Nanobody mutations at the ApaG interface

The target was ApaG from Alteromonadaceae, annotated as a Co2+/Mg2+ efflux protein. The site was a surface of beta strands and an adjoining loop, with a mixture of hydrophobic, polar and charged residues.

Target sequence: MQTTSDIVIEVNTQFIGQHTGDNVIRYAFTYHITMTNIGLEPLQLRNRYWLITDGNGDTQEVSGAGVVGEEPVIAPDESFEYRSGAVLDTPVGTMQGHYEFEFKDGTLFKAPINVFSLAVANALN

Starting nanobody (VHH) sequence: QVQLVESGGGLVQAGDSLTLSCAASGRTLFVNIMGWFRQHPGKEREFVASITVFDDKTYYADSVKGRFTISRDDVKNMVYLQMNSLKPEDTAVYYCAATEQERDPDDPDDFDYWGQGTQVTVSS

Co-folded model of the target and the binder:
Amino acid sequence: MQTTSDIVIEVNTQFIGQHTGDNVIRYAFTYHITMTNIGLEPLQLRNRYWLITDGNGDTQEVSGAGVVGEEPVIAPDESFEYRSGAVLDTPVGTMQGHYEFEFKDGTLFKAPINVFSLAVANALN
Amino acid sequence: QVQLVESGGGLVQAGDSLTLSCAASGRTLFVNIMGWFRQHPGKEREFVASITVFDDKTYYADSVKGRFTISRDDVKNMVYLQMNSLKPEDTAVYYCAATEQERDPDDPDDFDYWGQGTQVTVSS
């Protein structure tokens, strides 16, 4: 369930594989983000923050301007989407965070992303 | 444990073209962004171009925009840098780089894996 805001954020994740290296196994996931502006004004993506937590409780933080080098302006009823990836040292973990958007008048707000899971899909076969 | 091997460097004259190649091997399914950086003698590495693996979005330094083109071949695990209209100031060691996380595509401190570099020398 997504939180209510002028931006609706949808997240889809997929396990894409694992690799056993020197004494470690690492697990690769993709996440696909769709941001839809359901408000009445254009909004510009300014900042992002991710907290990534593995099954051992170890964390990684990702922050910066925009997403992958872009600060898109999302007009009313339009969407912006992108795909990216995360690597965990465990077969399960979580991501959570927020995006920061700017109204035309310069007012900023945070659009939180509720925690979601990254999990090895083939564990259910 | 991604291994990157650059090739295609050499000595050329100003105005020439050159294509750099980067072969990626190992745990390539973890790669999120691949790119090219360069290092002039006595300087820090600087961004040249990068490409996102999942969306194929491309980014260029202002100094190369319009002259250089980054592309990749997913089947061969290759990334290419087509360099046109080369100038003496493009003389540098060029490094292929990759990262596994959602990072800034133009910051060398955000890249986890690096090749050993290939020399490009542009004579006037």
């Amino acid at each position: 369930m997504q939180t209510t805001s002028d931006i609706v954020i949808e997240v889809n994740t997929q396990f894409i594989g694992q690799h056993t290296g020197d004494n470690v196994i690492r697990y690769a996931f993709t996440y696909h983000i769709t941001m839809t502006n359901i408000g009445l004004e254009p909004l510009q993506l300014r900042n992002r923050y991710w907290l990534i937590t593995d099954g051992n409780g170890d964390t990684q933080e990702v922050s910066g301007a925009g997403v992958v080098g872009e600060e898109p302006v999302i007009a009313p009823d339009e969407s912006f989407e992108y795909r990216s990836g995360a690597v965990l040292d465990t077969p399960v973990g979580t991501m959570q965070g927020h995006y920061e958007f700017e109204f035309k008048d310069g007012t900023l707000f945070k659009a939180p992303i509720n925690v979601f899971s990254l999990a090895v899909a083939n564990a259910l076969n | 444990q991604v291994q990157l091997v650059e090739s295609g460097g050499g000595l050329v004259q100003a105005g020439d073209s050159l294509t750099l190649s980067c072969a990626a091997s190992g745990r390539t399914l973890f790669v999120n962004i691949m790119g090219w950086f360069r290092q002039h003698p006595g300087k820090e590495r600087e961004f040249v171009a990068s490409i996102t693996v999942f969306d194929d979005k491309t980014y260029y330094a202002d100094s190369v925009k319009g002259r250089f083109t980054i592309s990749r071949d997913d089947v061969k695990n290759m990334v290419y840098l087509q360099m046109n209209s080369l100038k003496p100031e493009d003389t540098a060691v060029y490094y292929c780089a990759a990262t596994e996380q959602e990072r800034d595509p133009d910051d060398p401190d955000d890249f986890d894996y690096w090749g050993q570099g290939t020399q490009v020398t542009v004579s006037s």

All structures and outcomes here came from a structure prediction model, not from measurement, and real binding may differ. Numbering ran sequentially along each chain, without an antibody scheme. Each trial mutated the baseline, the best nanobody up to that point, and was compared with it.

Trial 1 was D55A+E102N. Asp55 in CDR2 lay against target Tyr82 and Arg83, hydrogen bonding to the latter's backbone. Glu102 in CDR3 formed a salt bridge with target Arg48 and hydrogen bonds with Tyr31, Trp50 and Tyr82. The pair was strongly disfavored by the calculation, and no reliable pose emerged. A shorter, neutral asparagine probably could not sustain the glutamate's network, although the two mutations were not separated.

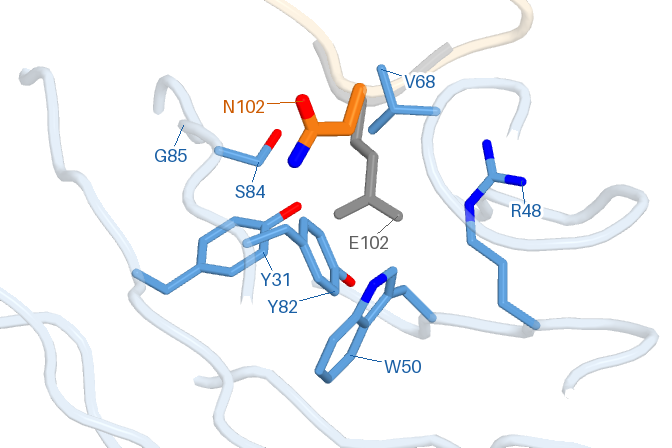
E102N laid onto the earlier design's pose, with the old side chain gray, the new one orange and target residues, including Tyr31, Arg48 and Trp50, blue. The close-ups each come from a single predicted structure, whose polar contacts are dashed; the description keeps to bonds found in a majority of the models.

Trial 2, T52I+R103D, changed two peripheral residues: Thr52 in CDR2 grazed target Val68, and Arg103 in CDR3 grazed Arg48 and Val68. The variant ranked lower. It could not be placed with confidence, and such faint original contacts did not explain the loss.

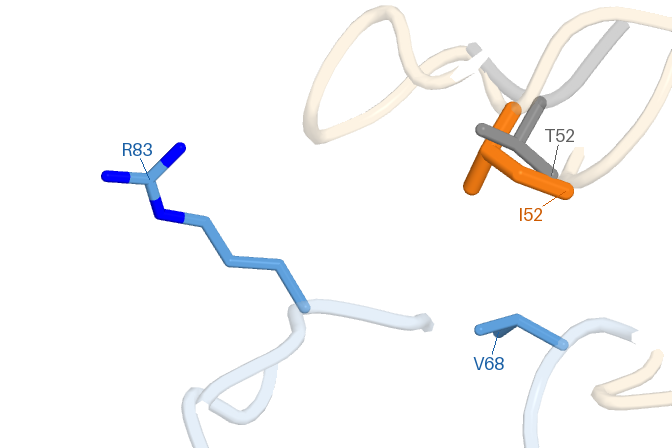
T52I beside target Val68 and Arg83.

Trial 3 made R27W+F30W in CDR1. Arg27 rested on target His19 and the like-charged Arg26, while Phe30 covered His19, Arg26, Ala28 and Val87. The combination was predicted to be neutral and was not kept. Both tryptophans met target His19 and Arg26, and the Ala28 contact passed from binder position 30 to 27, suggesting that the extra bulk merely redistributed the packing.

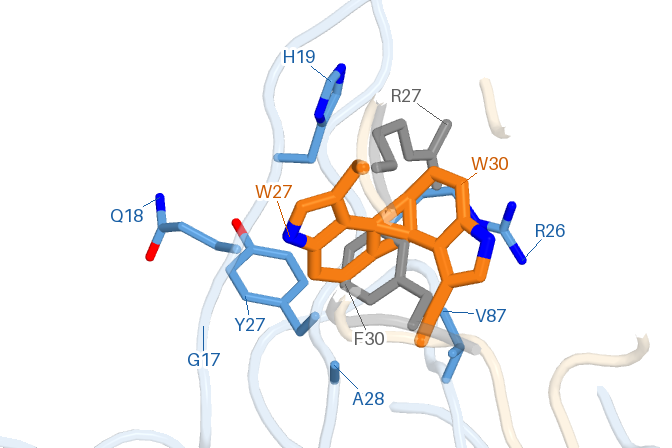
R27W+F30W near target His19, Arg26, Ala28 and Val87.

Trial 4, F30W+T52N, again replaced the phenylalanine on the target's His19 patch, along with the threonine near target Val68. Predicted affinity was about the same, and the baseline stood. Trp30 reached target Ile16 and Gly17, but binder Leu29 lost those same contacts, and Asn52 only brushed the target. One CDR1 residue seemed to have taken over another's role.

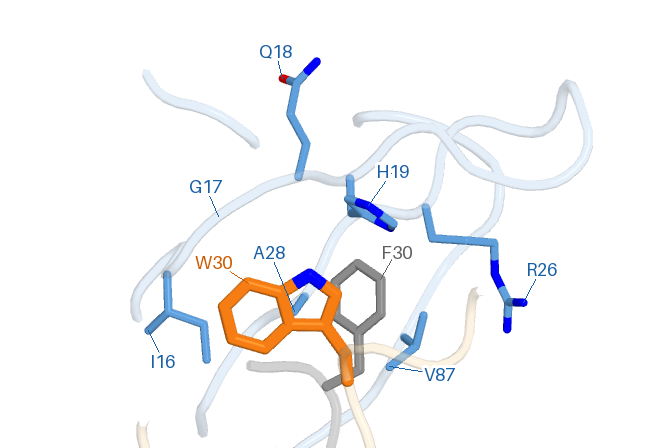
F30W with target Ile16, Gly17, His19 and Ala28.

Trial 5 was F30M alone, removing the ring that contacted target His19, Arg26, Ala28 and Val87. It ranked about level with the baseline and was not retained. Methionine kept those partners and added Gln18, while binder Leu29 lost target Ile16. A flexible hydrophobic chain apparently served as well as a ring.

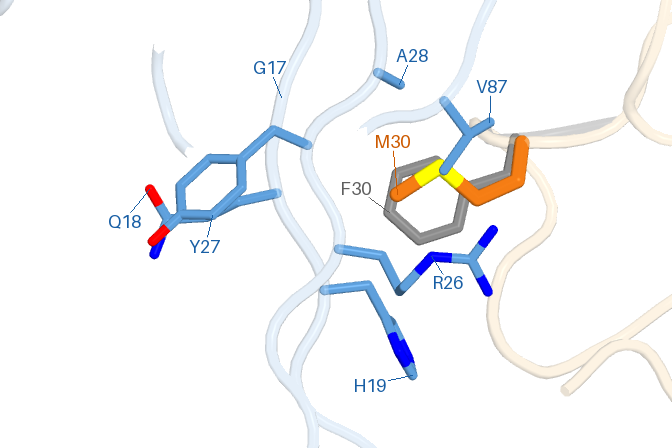
F30M among target Gln18, His19, Arg26, Ala28 and Val87.

Trial 6, D55E+Q101G, lengthened the aspartate bonded to the target's Arg83 backbone and removed the CDR3 glutamine that hydrogen bonded to target Gln60. The result was expected to be a much weaker binder, with no dependable pose. A lost hydrogen bond, a looser CDR3 or a poor fit of the longer acid could each have contributed.

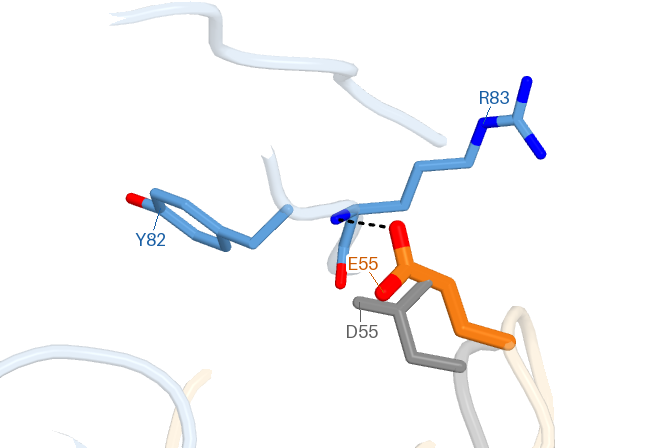
D55E next to target Tyr82 and Arg83.

Trial 7 was R27L, at the arginine lying against target His19 and Arg26. Predicted affinity was higher, and this became the baseline. Leucine kept the His19 contact without placing a positive charge beside Arg26. Relief of repulsion was the likely reason, though the neutral result of R27W+F30W suggested that the replacement's shape or its neighbors also mattered.

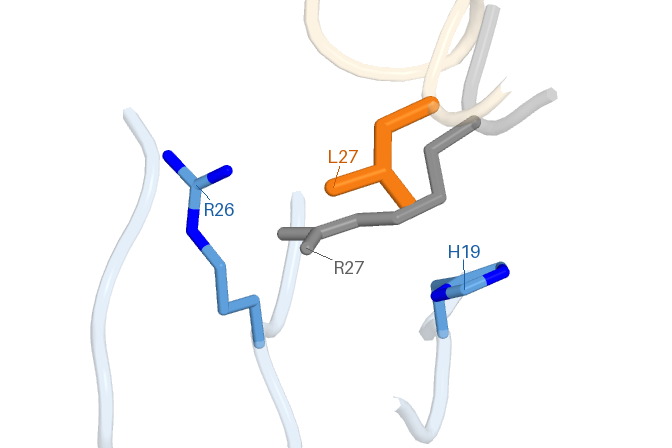
R27L beside target His19 and Arg26.

Trial 8, D55N+E100K, replaced two acids. In this baseline Asp55 had a salt bridge to target Arg83, and Glu100 in CDR3 had one to target Arg26. The variant ranked far lower. Asn55 kept only the backbone hydrogen bond to Arg83, Lys100 brought a positive charge close to Arg26, and binder Glu102 and Pro105 lost their packing against target Val68. Turning attraction into repulsion was a plausible cause, but its share was not isolated.

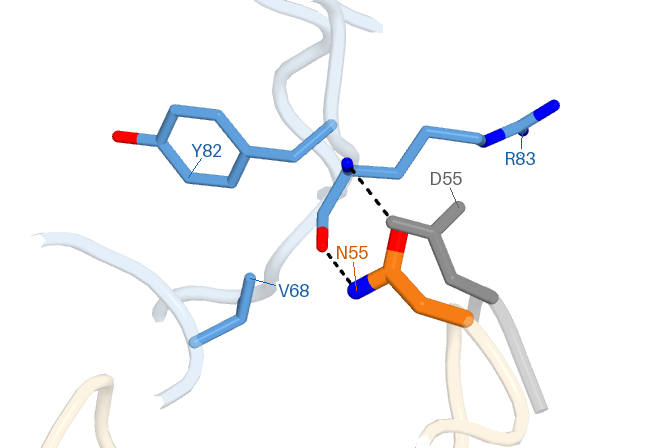
D55N with target Val68, Tyr82 and Arg83.

Trial 9 made N32S in CDR1, where asparagine hydrogen bonded to target Ser84 and the Gly85 backbone. The mutation was predicted to be deleterious. Serine held no consistent contact, and binder Glu102 lost its hydrogen bond to target Tyr82. The smaller side chain was probably too short to reach the strand.

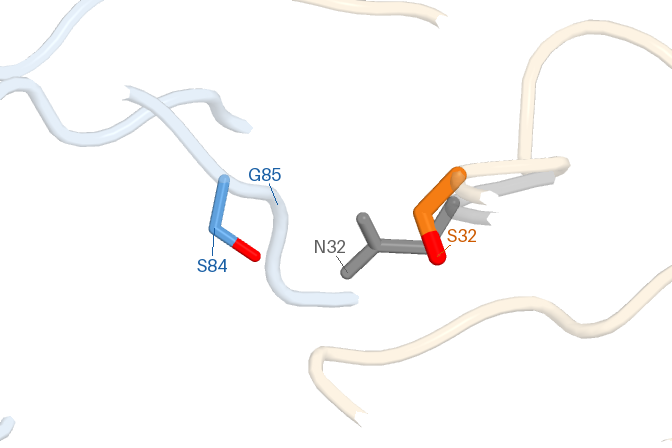
N32S near target Ser84 and Gly85.

Trial 10, F54Q, replaced a CDR2 ring that spanned target Ile16, Thr30, Arg83, Ser84 and Gly85. The calculation disfavored it. Glutamine still met Thr30, Arg83 and Ser84 but gave up Ile16 and Gly85. A glycine leaves room for a flat ring to lie against a sheet, and a narrow polar chain likely filled that space poorly.

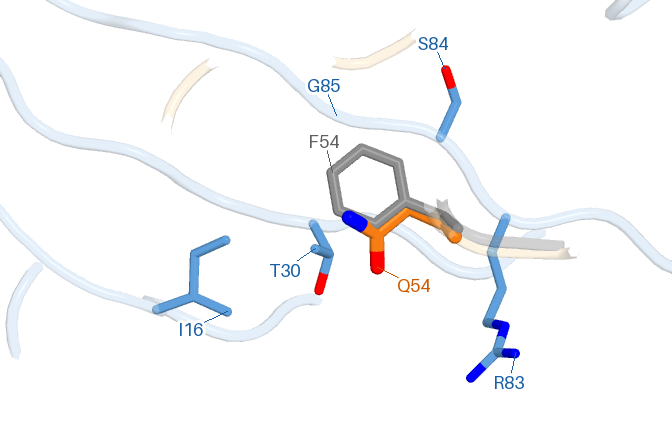
F54Q with target Ile16, Thr30, Arg83, Ser84 and Gly85.

Trial 11 was L27R+D55L. Leu27 had touched target His19, and Asp55 had engaged target Tyr82 and Arg83. Predicted affinity hardly changed, so the baseline stayed. Arg27 only skimmed His19, Leu55 settled against target Val68, and CDR1 packing shifted from Leu29 toward Phe30. The new hydrophobic contact may have offset a cost of restoring arginine. In this setting, Asp55 was dispensable.

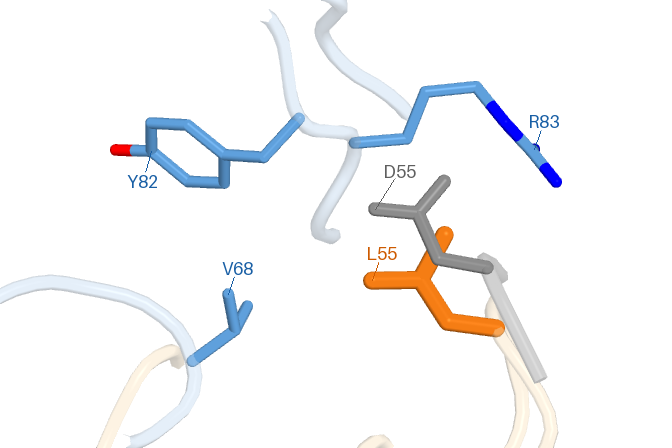
D55L among target Val68, Tyr82 and Arg83.

Trial 12, L27Y+F54S, exchanged the leucine on target His19 and the phenylalanine reaching from target Ile16 to Gly85. Predicted affinity was much lower, and the binding geometry was uncertain. Loss of the ring at 54 would fit the F54Q result, although a contribution from Tyr27 could not be excluded.

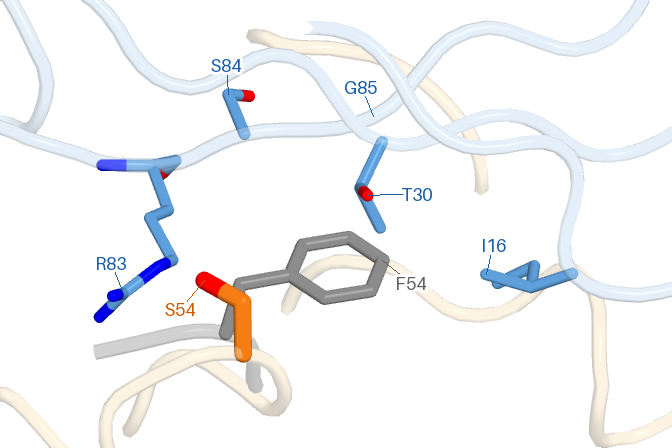
F54S near target Ile16, Thr30 and Arg83 through Gly85.

Trial 13 was L27Q+Y59R. Leu27 sat on target His19, while Tyr59 in CDR2 lay along target Val68, Gly69 and Glu70 and hydrogen bonded to the Val68 backbone. The pair was favored by the calculation and became the baseline. Gln27 kept His19 and added a hydrogen bond to target Arg26, and Arg59 bonded to the Gly69 backbone. Binder Lys57 traded its salt bridge with Glu70 for packing against target Val68 and Tyr82. A neutral hydrogen bond acceptor plausibly suited Arg26, but either mutation could have supplied the gain.

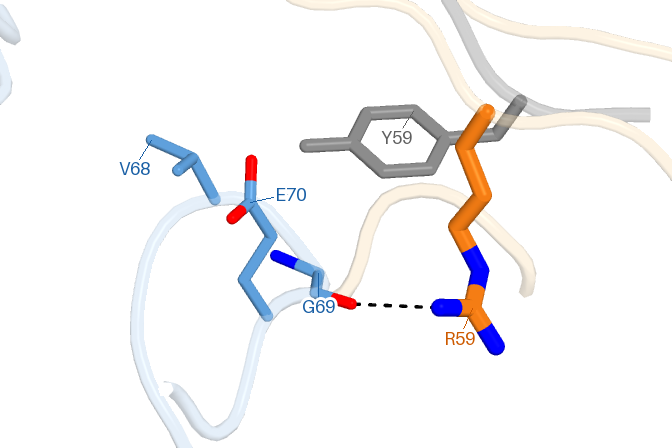
Y59R beside target Val68, Gly69 and Glu70.

Trial 14, Q27R+R103K, altered the glutamine bonded to target Arg26 and an arginine in marginal contact with target Arg48. This was predicted to be strongly deleterious. Arg27 again stood near the positive charge of Arg26, Lys103 remained marginal, and binder Glu102 lost its hydrogen bond to target Trp50 while gaining one to Ser84. Renewed repulsion and a disturbed CDR3 may both have counted.

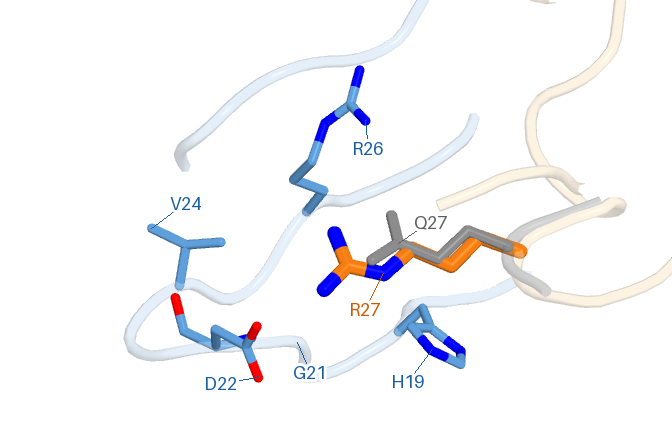
Q27R with target His19, Asp22 and Arg26.

Trial 15 was E100M, at the glutamate paired with target Arg26. The variant was expected to be a weaker binder. Methionine made only glancing contact with target Arg26, Gly85 and Val87, and binder Gln27 lost its hydrogen bond to Arg26. Nothing appeared to compensate for the missing salt bridge.

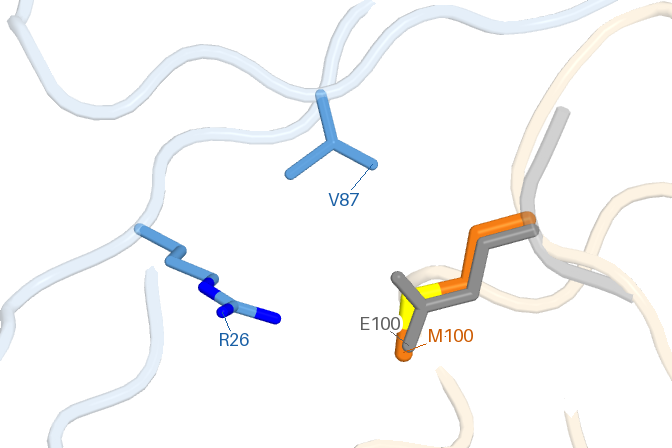
E100M near target Arg26 and Val87.

Trial 16, E100Y, put an aromatic residue in place of the same partner of target Arg26. It ranked below the baseline. Tyrosine lay against target Val87, but the salt bridge and binder Gln27's hydrogen bond were again absent. Complementary charge seemed to be worth more here than added packing.

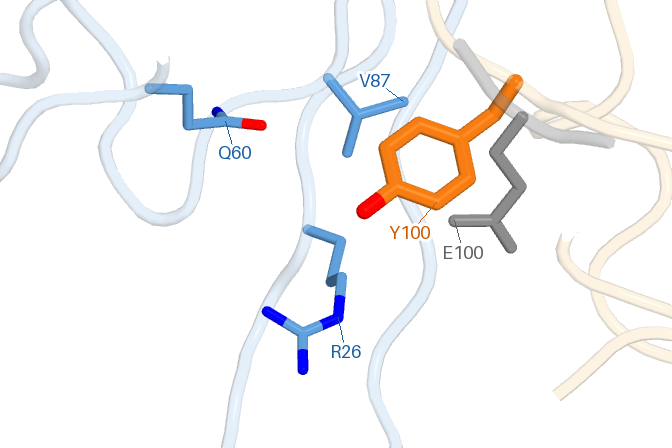
E100Y with target Arg26, Gln60 and Val87.

Trial 17 made Q101F, replacing the amide that hydrogen bonded to target Gln60. Predicted affinity fell. The ring scarcely reached Gln60, so the mutation probably gave up a polar interaction without finding a hydrophobic surface in return.

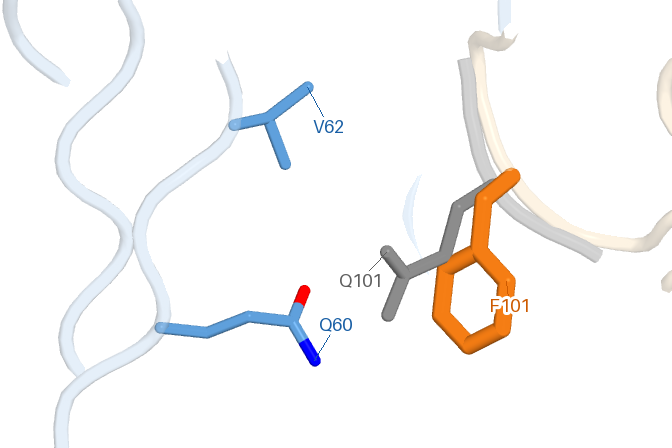
Q101F beside target Gln60 and Val62.

Trial 18 was Q27R+F54I. Gln27 had contacted target His19 and Arg26, and Phe54 had covered target Ile16, Thr30 and Arg83 through Gly85. The calculation strongly disfavored the pair and gave no trustworthy pose. Repulsion at 27 and the poorer coverage of a branched side chain at 54 were both plausible causes.

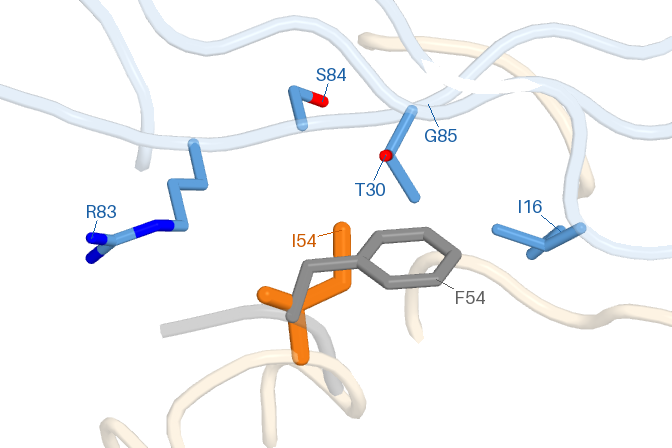
F54I among target Ile16, Thr30, Arg83, Ser84 and Gly85.

The best design came from trial 13 and differed from the start by R27Q+Y59R. It ranked far higher than the starting nanobody, and its interface was predicted with moderate confidence.

Final sequence: QVQLVESGGGLVQAGDSLTLSCAASGQTLFVNIMGWFRQHPGKEREFVASITVFDDKTRYADSVKGRFTISRDDVKNMVYLQMNSLKPEDTAVYYCAATEQERDPDDPDDFDYWGQGTQVTVSS

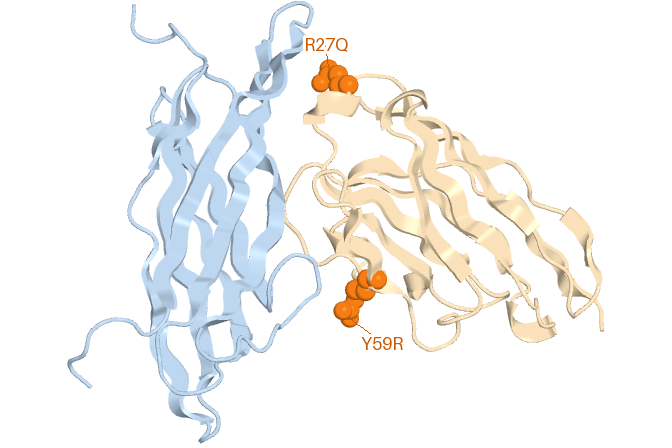
The final complex, with the target pale blue, the binder pale orange and the R27Q+Y59R side chains as orange spheres.

Overall, the predictions favored a binder that met the target's arginines with acidic or neutral residues. In CDR3, Glu100 paired with target Arg26, and Glu102 and Asp104 paired with target Arg48, with Glu102 also bonding to Tyr31 and Trp50. The evidence was clearest for Glu100, since Glu102 changed only in a pair and Asp104 never changed. Single mutations also supported an aromatic ring at binder position 54 and amides at 32 and 101, able to reach target Ser84 and Gln60 respectively.

At binder position 27, the calculation favored leucine over arginine, and favored glutamine further when it came with Arg59 on the target's loop. Position 30 accepted several large hydrophobic side chains without a predicted gain, and position 55 tolerated leucine in one combination. The changes to avoid, by these predictions, were placing positive charge close to target Arg26, removing the ring at binder position 54, shortening Asn32, and trading the polar contacts of Glu100 or Gln101 for hydrophobic bulk.